# Side-chain replacements in a minibinder against a bacterial Hsp20/alpha crystallin family protein

The starting design was a helical minibinder of 66 residues, modelled lying across the strands of its target, a bacterial Hsp20/alpha crystallin family protein. All structures and effects on binding described here were computed, not measured.

Target sequence: MDGPATTDYRDGVKLRIRGDSLRLRLTRGEVQQLRTTGRVSASTQFGARTLEYVLCSADVDAAQARFEGDCIEVTLPRSLANTWADTEQVGIEAEQGVLRLLIEKDFQCLAPRAGEEDSDTFPHPDADSGASC

Starting design: GKTLTYEEIAALTIPELRKLLKAMSENGQTDYYSEKYIKKMKKMTLAMSIYDGSDPGIEEYLKVLQ

Computed backbone of the complex, before any changes:
């Protein structure tokens, strides 16, 4: 559980929910994990219960999300996930009824903190132009 | 101040969404997005990114739309 992973950090997929919008953001290593194993996840402990949130790829026709038990699972069509992982495509947008899904790569920020976010984030689109972060 | 709903934000035009997100991003109200990156965003991504940073202070940023 220690370096590069630590027991106290919530390493892995970043989840944002606001209303009927669900957003997952993956680092380069997490995108590669999805590419190679078909699954990447993170969790949040709420006392005796743990919320797991998962991004996976499978032989489905469309991106979809489900919330069952203590698990949020977002499933991407395998070809879509592979193309996204293998190209410069930034994100995947999908809708499932009222739910808006956004799966994206986590970019370097313009004011990077020392260390870890920059070591595993994607190059910022402006990096090739010489702009910071 | 008033928080905008997703639907109110999504009703803006793409140029308006880009202006708004650029202003919010530059001031730390959202994650940072460069103008180059914002131009690549589709409408839902623009709207969701603004919505992520929407709070009662969003009125200050609406001024960029005149």
């Amino acid at each position: 559980m220690d370096g590069p992973a630590t027991t106290d950090y919530r390493d892995g997929v970043k989840l944002r929910i606001r209303g009927d919008s669900l957003r997952l953001r993956l680092t380069r290593g997490e995108v590669q994990q999805l590419r190679t194993t078909g699954r990447v996840s993170a969790s949040t402990q709420f006392g005796a219960r743990t919320l797991e949130y998962v991004l996976c790829s499978a032989d489905v026709d469309a991106a979809q999300a489900r919330f069952e038990g203590d698990c949020i699972e977002v499933t991407l069509p395998r070809s879509l996930a592979n193309t996204w992982a293998d190209t410069e495509q930034v994100g995947i947008e999908a809708e499932q009824g009222v739910l808006r899904l956004l799966i994206e790569k986590d970019f370097q920020c313009l004011a990077p903190r020392a260390g870890e976010e920059d070591s595993d984030t994607f190059p910022h689109p402006d990096a090739d132009s010489g702009a910071s972060c | 101040g008033k928080t905008l709903t997703y639907e109110e934000i999504a009703a803006l035009t793409i140029p308006e969404l880009r202006k708004l997100l650029k202003a919010m991003s530059e001031n730390g109200q959202t994650d940072y997005y460069s103008e180059k990156y914002i131009k690549k965003m589709k409408k839902m991504t623009l709207a969701m990114s603004i919505y992520d940073g929407s709070d009662p202070g969003i009125e200050e940023y609406l001024k960029v739309l005149q």

Binder helix 4 formed the centre of the interface, with Met44 against target Glu93 and Glu95, and Thr45 and Met48 against target Leu102. Binder Asp31 and Asp52 formed salt bridges to a basic patch comprising target Arg16, Arg23 and Arg25. Binder Tyr37, in helix 3, covered target Val90 and Phe107. Each design was built on the best one so far, termed the current lead.

## Design 1: serine 34 to tyrosine, lysine 36 to serine, tyrosine 51 to aspartate

Once these replacements were made, the binder was predicted to bind far more loosely. Binder Ser34 (loop) and Lys36 (helix 3) had contacted target Asp126, while Tyr51 (helix 4) had rested against target Arg18. Losing these contacts may have mattered, but the variant could not be placed reliably.

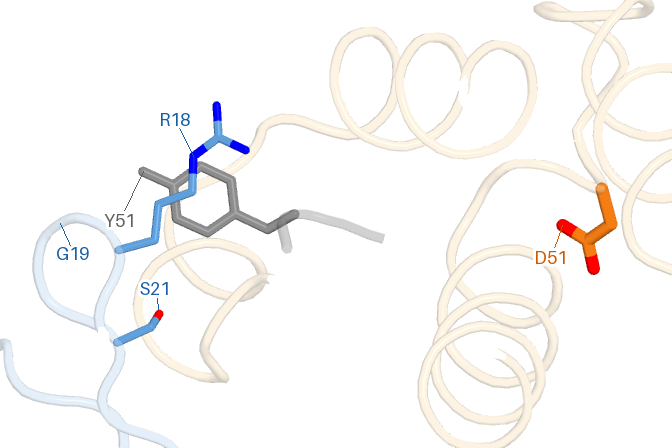
Tyrosine 51 to aspartate, overlaid on the earlier pose near target Arg18 and Ser21, with the old side chain gray, the new one orange and target residues blue. In every panel, a dashed line is a polar contact in that particular model; the text goes by what most predictions agree on, which may be fewer bonds.

## Design 2: threonine 3 to glutamine, aspartate 31 to glutamine, aspartate 52 to glutamine

In the current lead, this set seemed highly unfavorable to predicted binding. Binder Thr3, in a loop, had only grazed target Arg18, whereas both aspartates had paired with target arginines. No dependable pose emerged, but removing negative charge opposite the basic patch was a plausible cause.

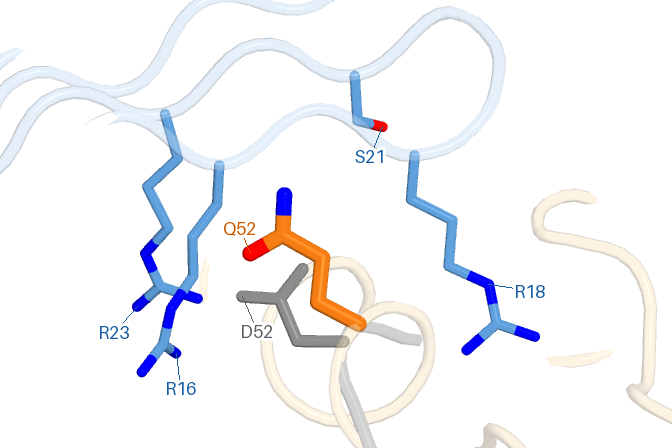
Aspartate 52 to glutamine, overlaid on the earlier pose near target Arg16, Arg18 and Arg23.

## Design 3: aspartate 31 to glutamate, threonine 45 to histidine, glycine 53 to alanine

With these replacements, the complex was expected to be far more stable. Binder His45 gave up threonine's hydrogen bonds to target Glu93, but lay against target Val90, Glu93 and Leu102 and hydrogen-bonded to Glu104. Its polar ring appeared to suit this partly hydrophobic, partly acidic surface. Binder Glu31, in a loop, kept a salt bridge to target Arg25 but not Arg16, and Ala53 remained peripheral. No replacement was tested alone, and all three were carried forward.

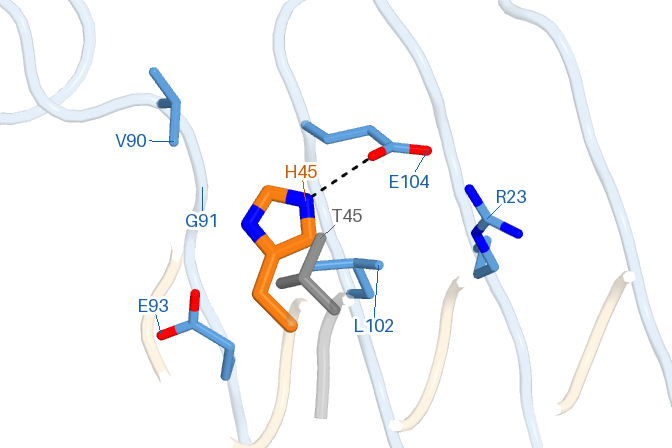
Threonine 45 to histidine, with target Val90, Glu93, Leu102 and Glu104.

## Design 4: histidine 45 to serine, aspartate 52 to glutamate

This helix 4 pair was predicted to render the binder far less potent than the current lead. Binder Ser45 still hydrogen-bonded to target Glu104 but no longer covered Val90 or Glu93. Because binder Glu52 formed salt bridges to target Arg16 and Arg23, the missing ring was the likelier cause.

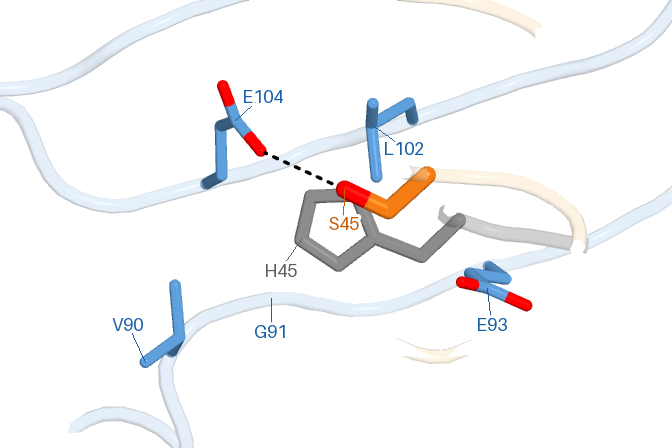
Histidine 45 to serine, with target Val90, Glu93, Leu102 and Glu104.

## Design 5: tyrosine 33 to tryptophan, histidine 45 to lysine

With both included, the binder was predicted to fall far short of the current lead. Binder Tyr33, in a loop, had hydrogen-bonded to target Arg23. Tryptophan lacked its hydroxyl, and flexible lysine lacked the flat ring of His45, but the pose was too uncertain to confirm either explanation.

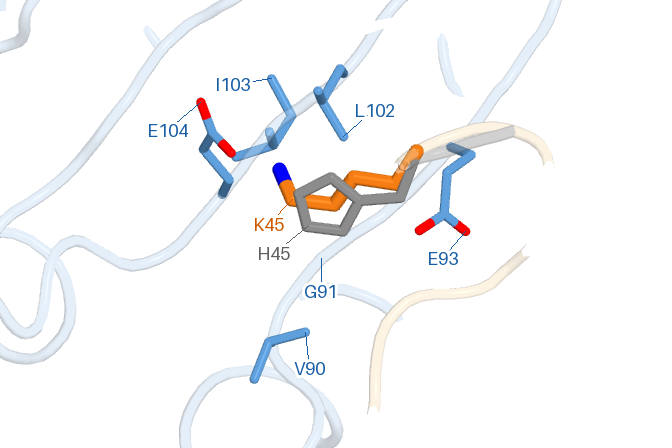
Histidine 45 to lysine, overlaid on the earlier pose near target Val90, Glu93 and Glu104.

## Design 6: glutamate 31 to tyrosine, tyrosine 33 to arginine, lysine 40 to glutamine

Once it carried these replacements, the modelled binder held the target far more loosely. Salt bridges from binder position 31 to target Arg25 and from position 40 (helix 3) to target Glu88 disappeared. Binder Arg33 paired with target Glu104 but sat near target Arg23 and Arg25, where repulsion probably added to the cost.

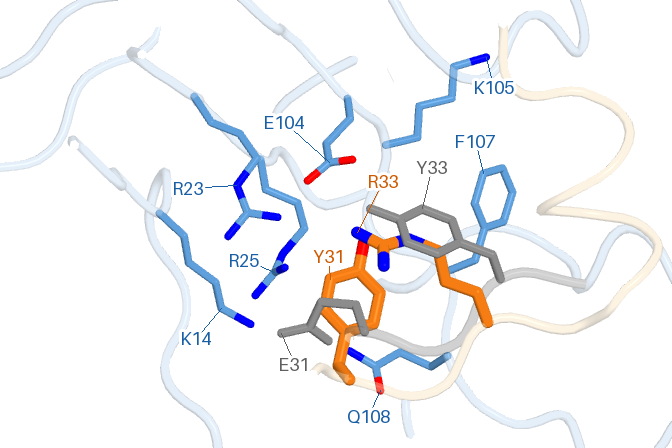
Glutamate 31 to tyrosine and tyrosine 33 to arginine, with target Arg23, Arg25 and Glu104.

## Design 7: tyrosine 6 to aspartate, methionine 44 to asparagine, methionine 48 to phenylalanine

This combination appeared strongly detrimental to computed binding. Binder Asp6 (helix 1) gained a salt bridge to target Arg100, but Asn44 lost contact with target Glu95 and Arg100, and Phe48 with target Ser21. The binder also shifted, perhaps because a rigid ring fitted less readily than flexible methionine.

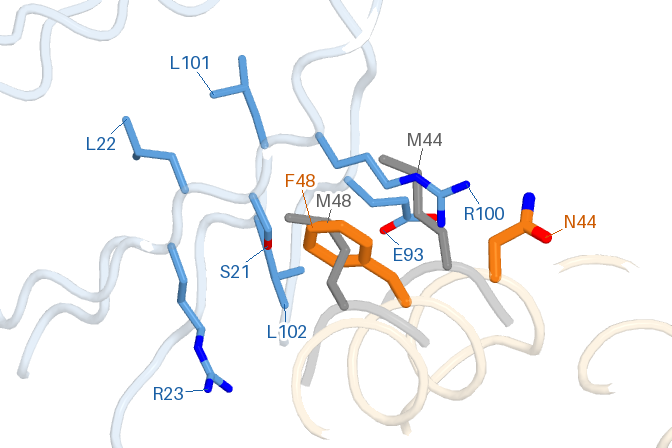
Methionine 48 to phenylalanine and methionine 44 to asparagine, with target Ser21, Glu93, Arg100 and Leu102.

## Design 8: tyrosine 37 to glutamine, histidine 45 to tyrosine, serine 49 to valine

Given these replacements, a less stable complex was predicted. Binder Gln37 no longer reached target Lys105 or Phe107. Binder Tyr45 still covered target Val90 and Leu102 but lacked the hydrogen bond to Glu104, suggesting that a ring alone was insufficient. Val49, in binder helix 4, made as little contact as serine had.

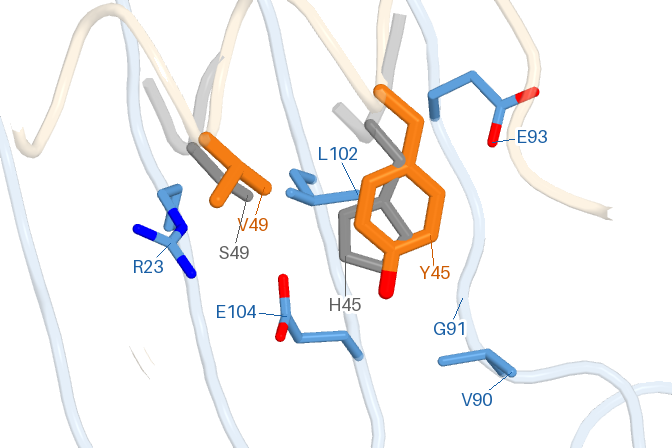
Histidine 45 to tyrosine and serine 49 to valine, with target Arg23, Val90, Leu102 and Glu104.

## Design 9: glutamate 31 to histidine, methionine 48 to tyrosine

The pair left the binder far less potent in the predictions, and no trustworthy pose was obtained. Histidine removed the charge facing target Arg25, while tyrosine may have been too bulky for the space Met48 had filled among target Ser21, Arg100, Leu101 and Leu102.

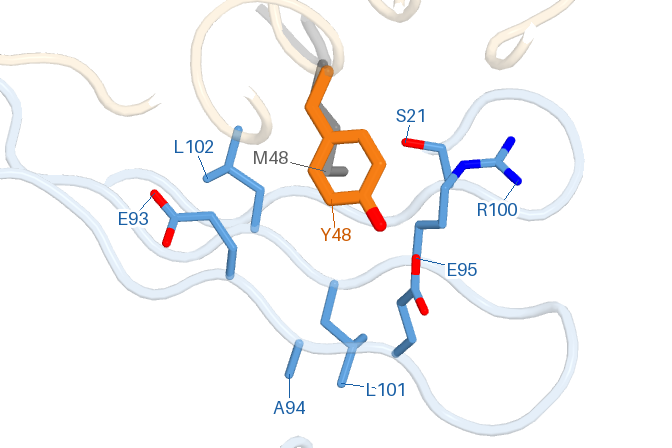
Methionine 48 to tyrosine, with target Ser21, Arg100, Leu101 and Leu102.

## Design 10: glutamate 31 to aspartate, tyrosine 32 to proline, histidine 45 to threonine

A binder including this set was expected to underperform the current lead by a wide margin. Binder Asp31 and Thr45 resumed their starting contacts, forfeiting those of histidine with target Val90 and Glu104. Proline, replacing a tyrosine that had only brushed target Gln108, may also have constrained the loop.

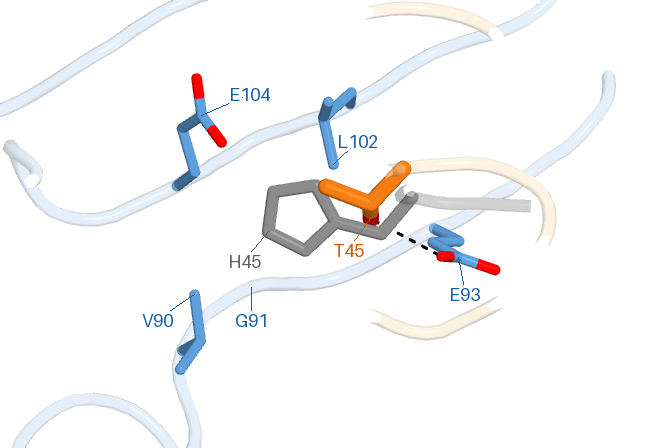
Histidine 45 to threonine, with target Val90, Glu93, Leu102 and Glu104.

## Design 11: tyrosine 32 to isoleucine, methionine 44 to histidine, histidine 45 to tyrosine

After these replacements, predicted binding was far looser. Binder Met44 and His45 had together covered target Glu93 and its neighbours. Adjacent rings may have crowded this surface, although the new contacts could not be established.

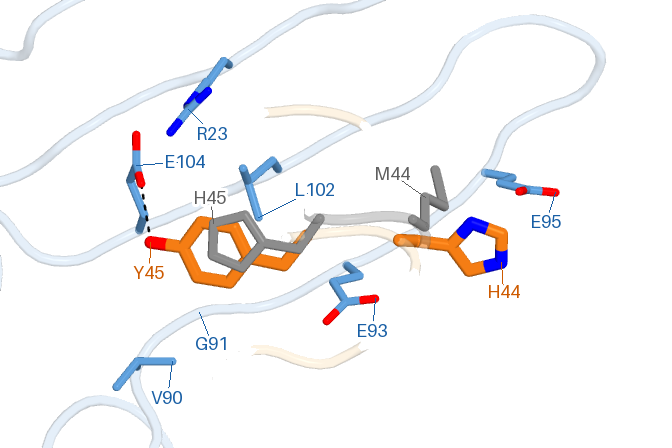
Histidine 45 to tyrosine and methionine 44 to histidine, with target Val90, Glu93, Glu95 and Glu104.

## Design 12: glutamate 26 to leucine, methionine 44 to isoleucine

Placed in the current lead, this pair seemed very unfavorable to modelled binding. Binder position 26 (helix 2) made no lasting target contact in either form. Binder Ile44 retained target Glu93 but lost Glu95 and Arg100, as asparagine had, suggesting that methionine's reach mattered.

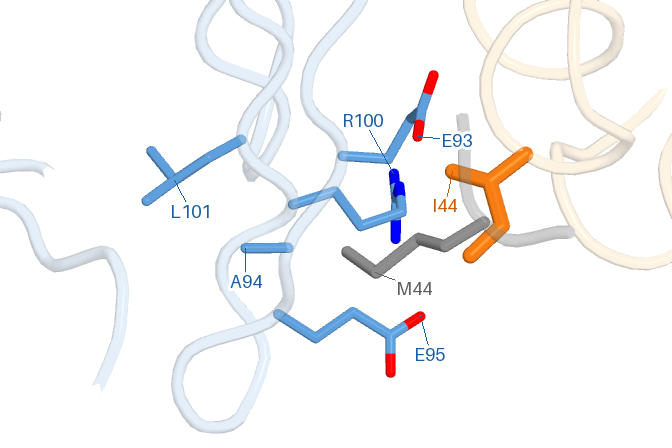
Methionine 44 to isoleucine, with target Glu93, Glu95 and Arg100.

## Design 13: serine 54 to histidine, glutamate 59 to aspartate

When the binder acquired these replacements, the complex was predicted to be more stable. Binder His54, in a loop, kept serine's backbone hydrogen bond to target Arg18, and position 59 (helix 5) stayed outside the interface. The contacts did not explain the gain. Both replacements were carried forward.

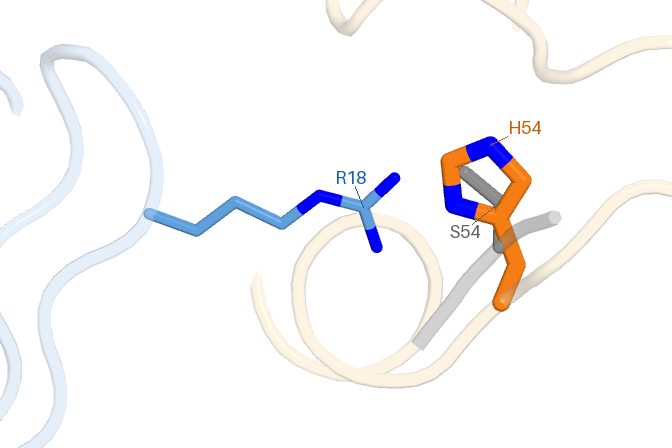
Serine 54 to histidine, with target Arg18.

## Design 14: tyrosine 37 to leucine, aspartate 52 to glutamate

This pair was computed to leave the binder about as potent as the current lead. Binder Leu37 preserved hydrophobic contact with target Val90 and Phe107 while losing Lys105, and binder Glu52 added a salt bridge to target Arg16. Either both replacements were tolerated or their effects cancelled. Neither was retained.

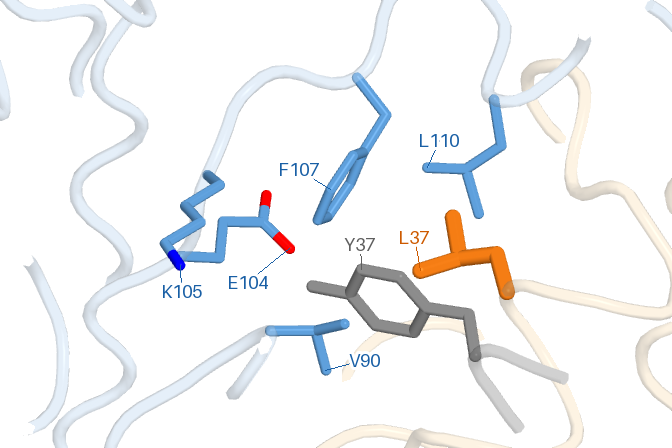
Tyrosine 37 to leucine, with target Val90, Lys105 and Phe107.

## Design 15: tyrosine 32 to leucine, methionine 41 to tyrosine

With these loop replacements included, the binder was expected to trail far behind the current lead. Binder Tyr41 made fuller contact with target Val90, and position 32 had no persistent partner before or after. Hydrogen bonds from binder Tyr33 to target Glu104 and from binder Tyr37 to the target Lys105 backbone vanished, possibly through local rearrangement.

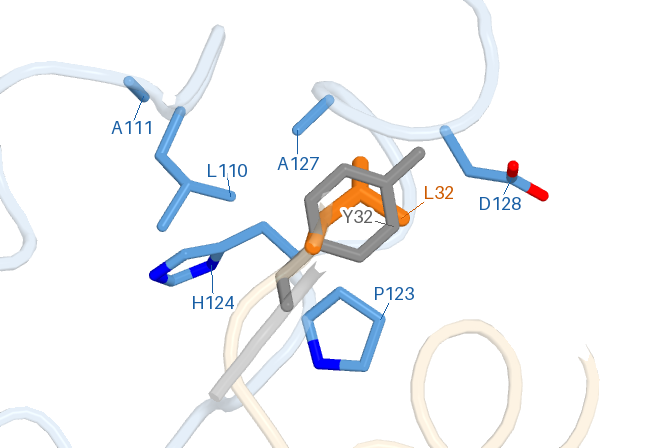
Tyrosine 32 to leucine, with target Leu110, Pro123 and His124.

## Design 16: histidine 45 to glutamine, tyrosine 51 to serine

Once both were introduced, the binder was predicted to bind far more loosely. Like serine before it, binder Gln45 kept the hydrogen bond to target Glu104 without covering Val90 or Glu93. Binder Ser51 kept the backbone hydrogen bond to target Arg18 but lost the ring's packing against Arg18 and Ser21. Hydrogen bonds alone were apparently insufficient.

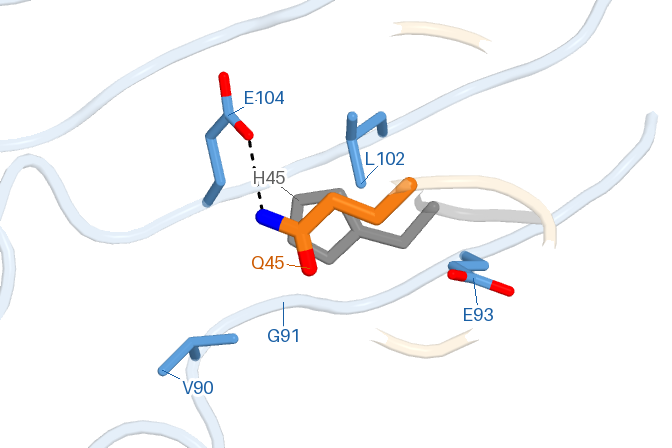
Histidine 45 to glutamine, with target Val90, Glu93, Leu102 and Glu104.

## The final design and what the predictions favored

Design 13 was the best overall and was predicted to bind far better than the start. It combined aspartate 31 to glutamate, threonine 45 to histidine, glycine 53 to alanine, serine 54 to histidine and glutamate 59 to aspartate.

Final design: GKTLTYEEIAALTIPELRKLLKAMSENGQTEYYSEKYIKKMKKMHLAMSIYDAHDPGIDEYLKVLQ

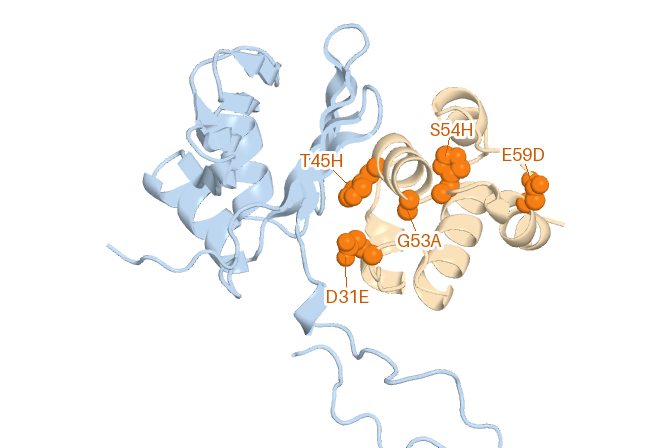
The final complex, with the target pale blue, the binder pale orange and side chains differing from the start as orange spheres.

Because replacements were always made in groups, preferences at single positions remained inferences. The predictions favored an interface carried by binder helix 4. Histidine at 45 combined packing against target Val90, Glu93 and Leu102 with a hydrogen bond to Glu104. Long, flexible methionines at 44 and 48 spanned the target strands, and an aromatic ring at 51 lay against target Arg18.

Around this core, the predictions favored acidic side chains at binder positions 31 and 52 and a hydrogen-bonding tyrosine at 33, all facing the target's arginines. They also favored a hydrophobic residue at 37 (tyrosine, or possibly leucine) over target Val90 and Phe107, and lysine at 40 opposite target Glu88. Designs fared poorly when they removed negative charge or added positive charge near the basic patch, shortened the central packing side chains, or put rings in place of the helix 4 methionines.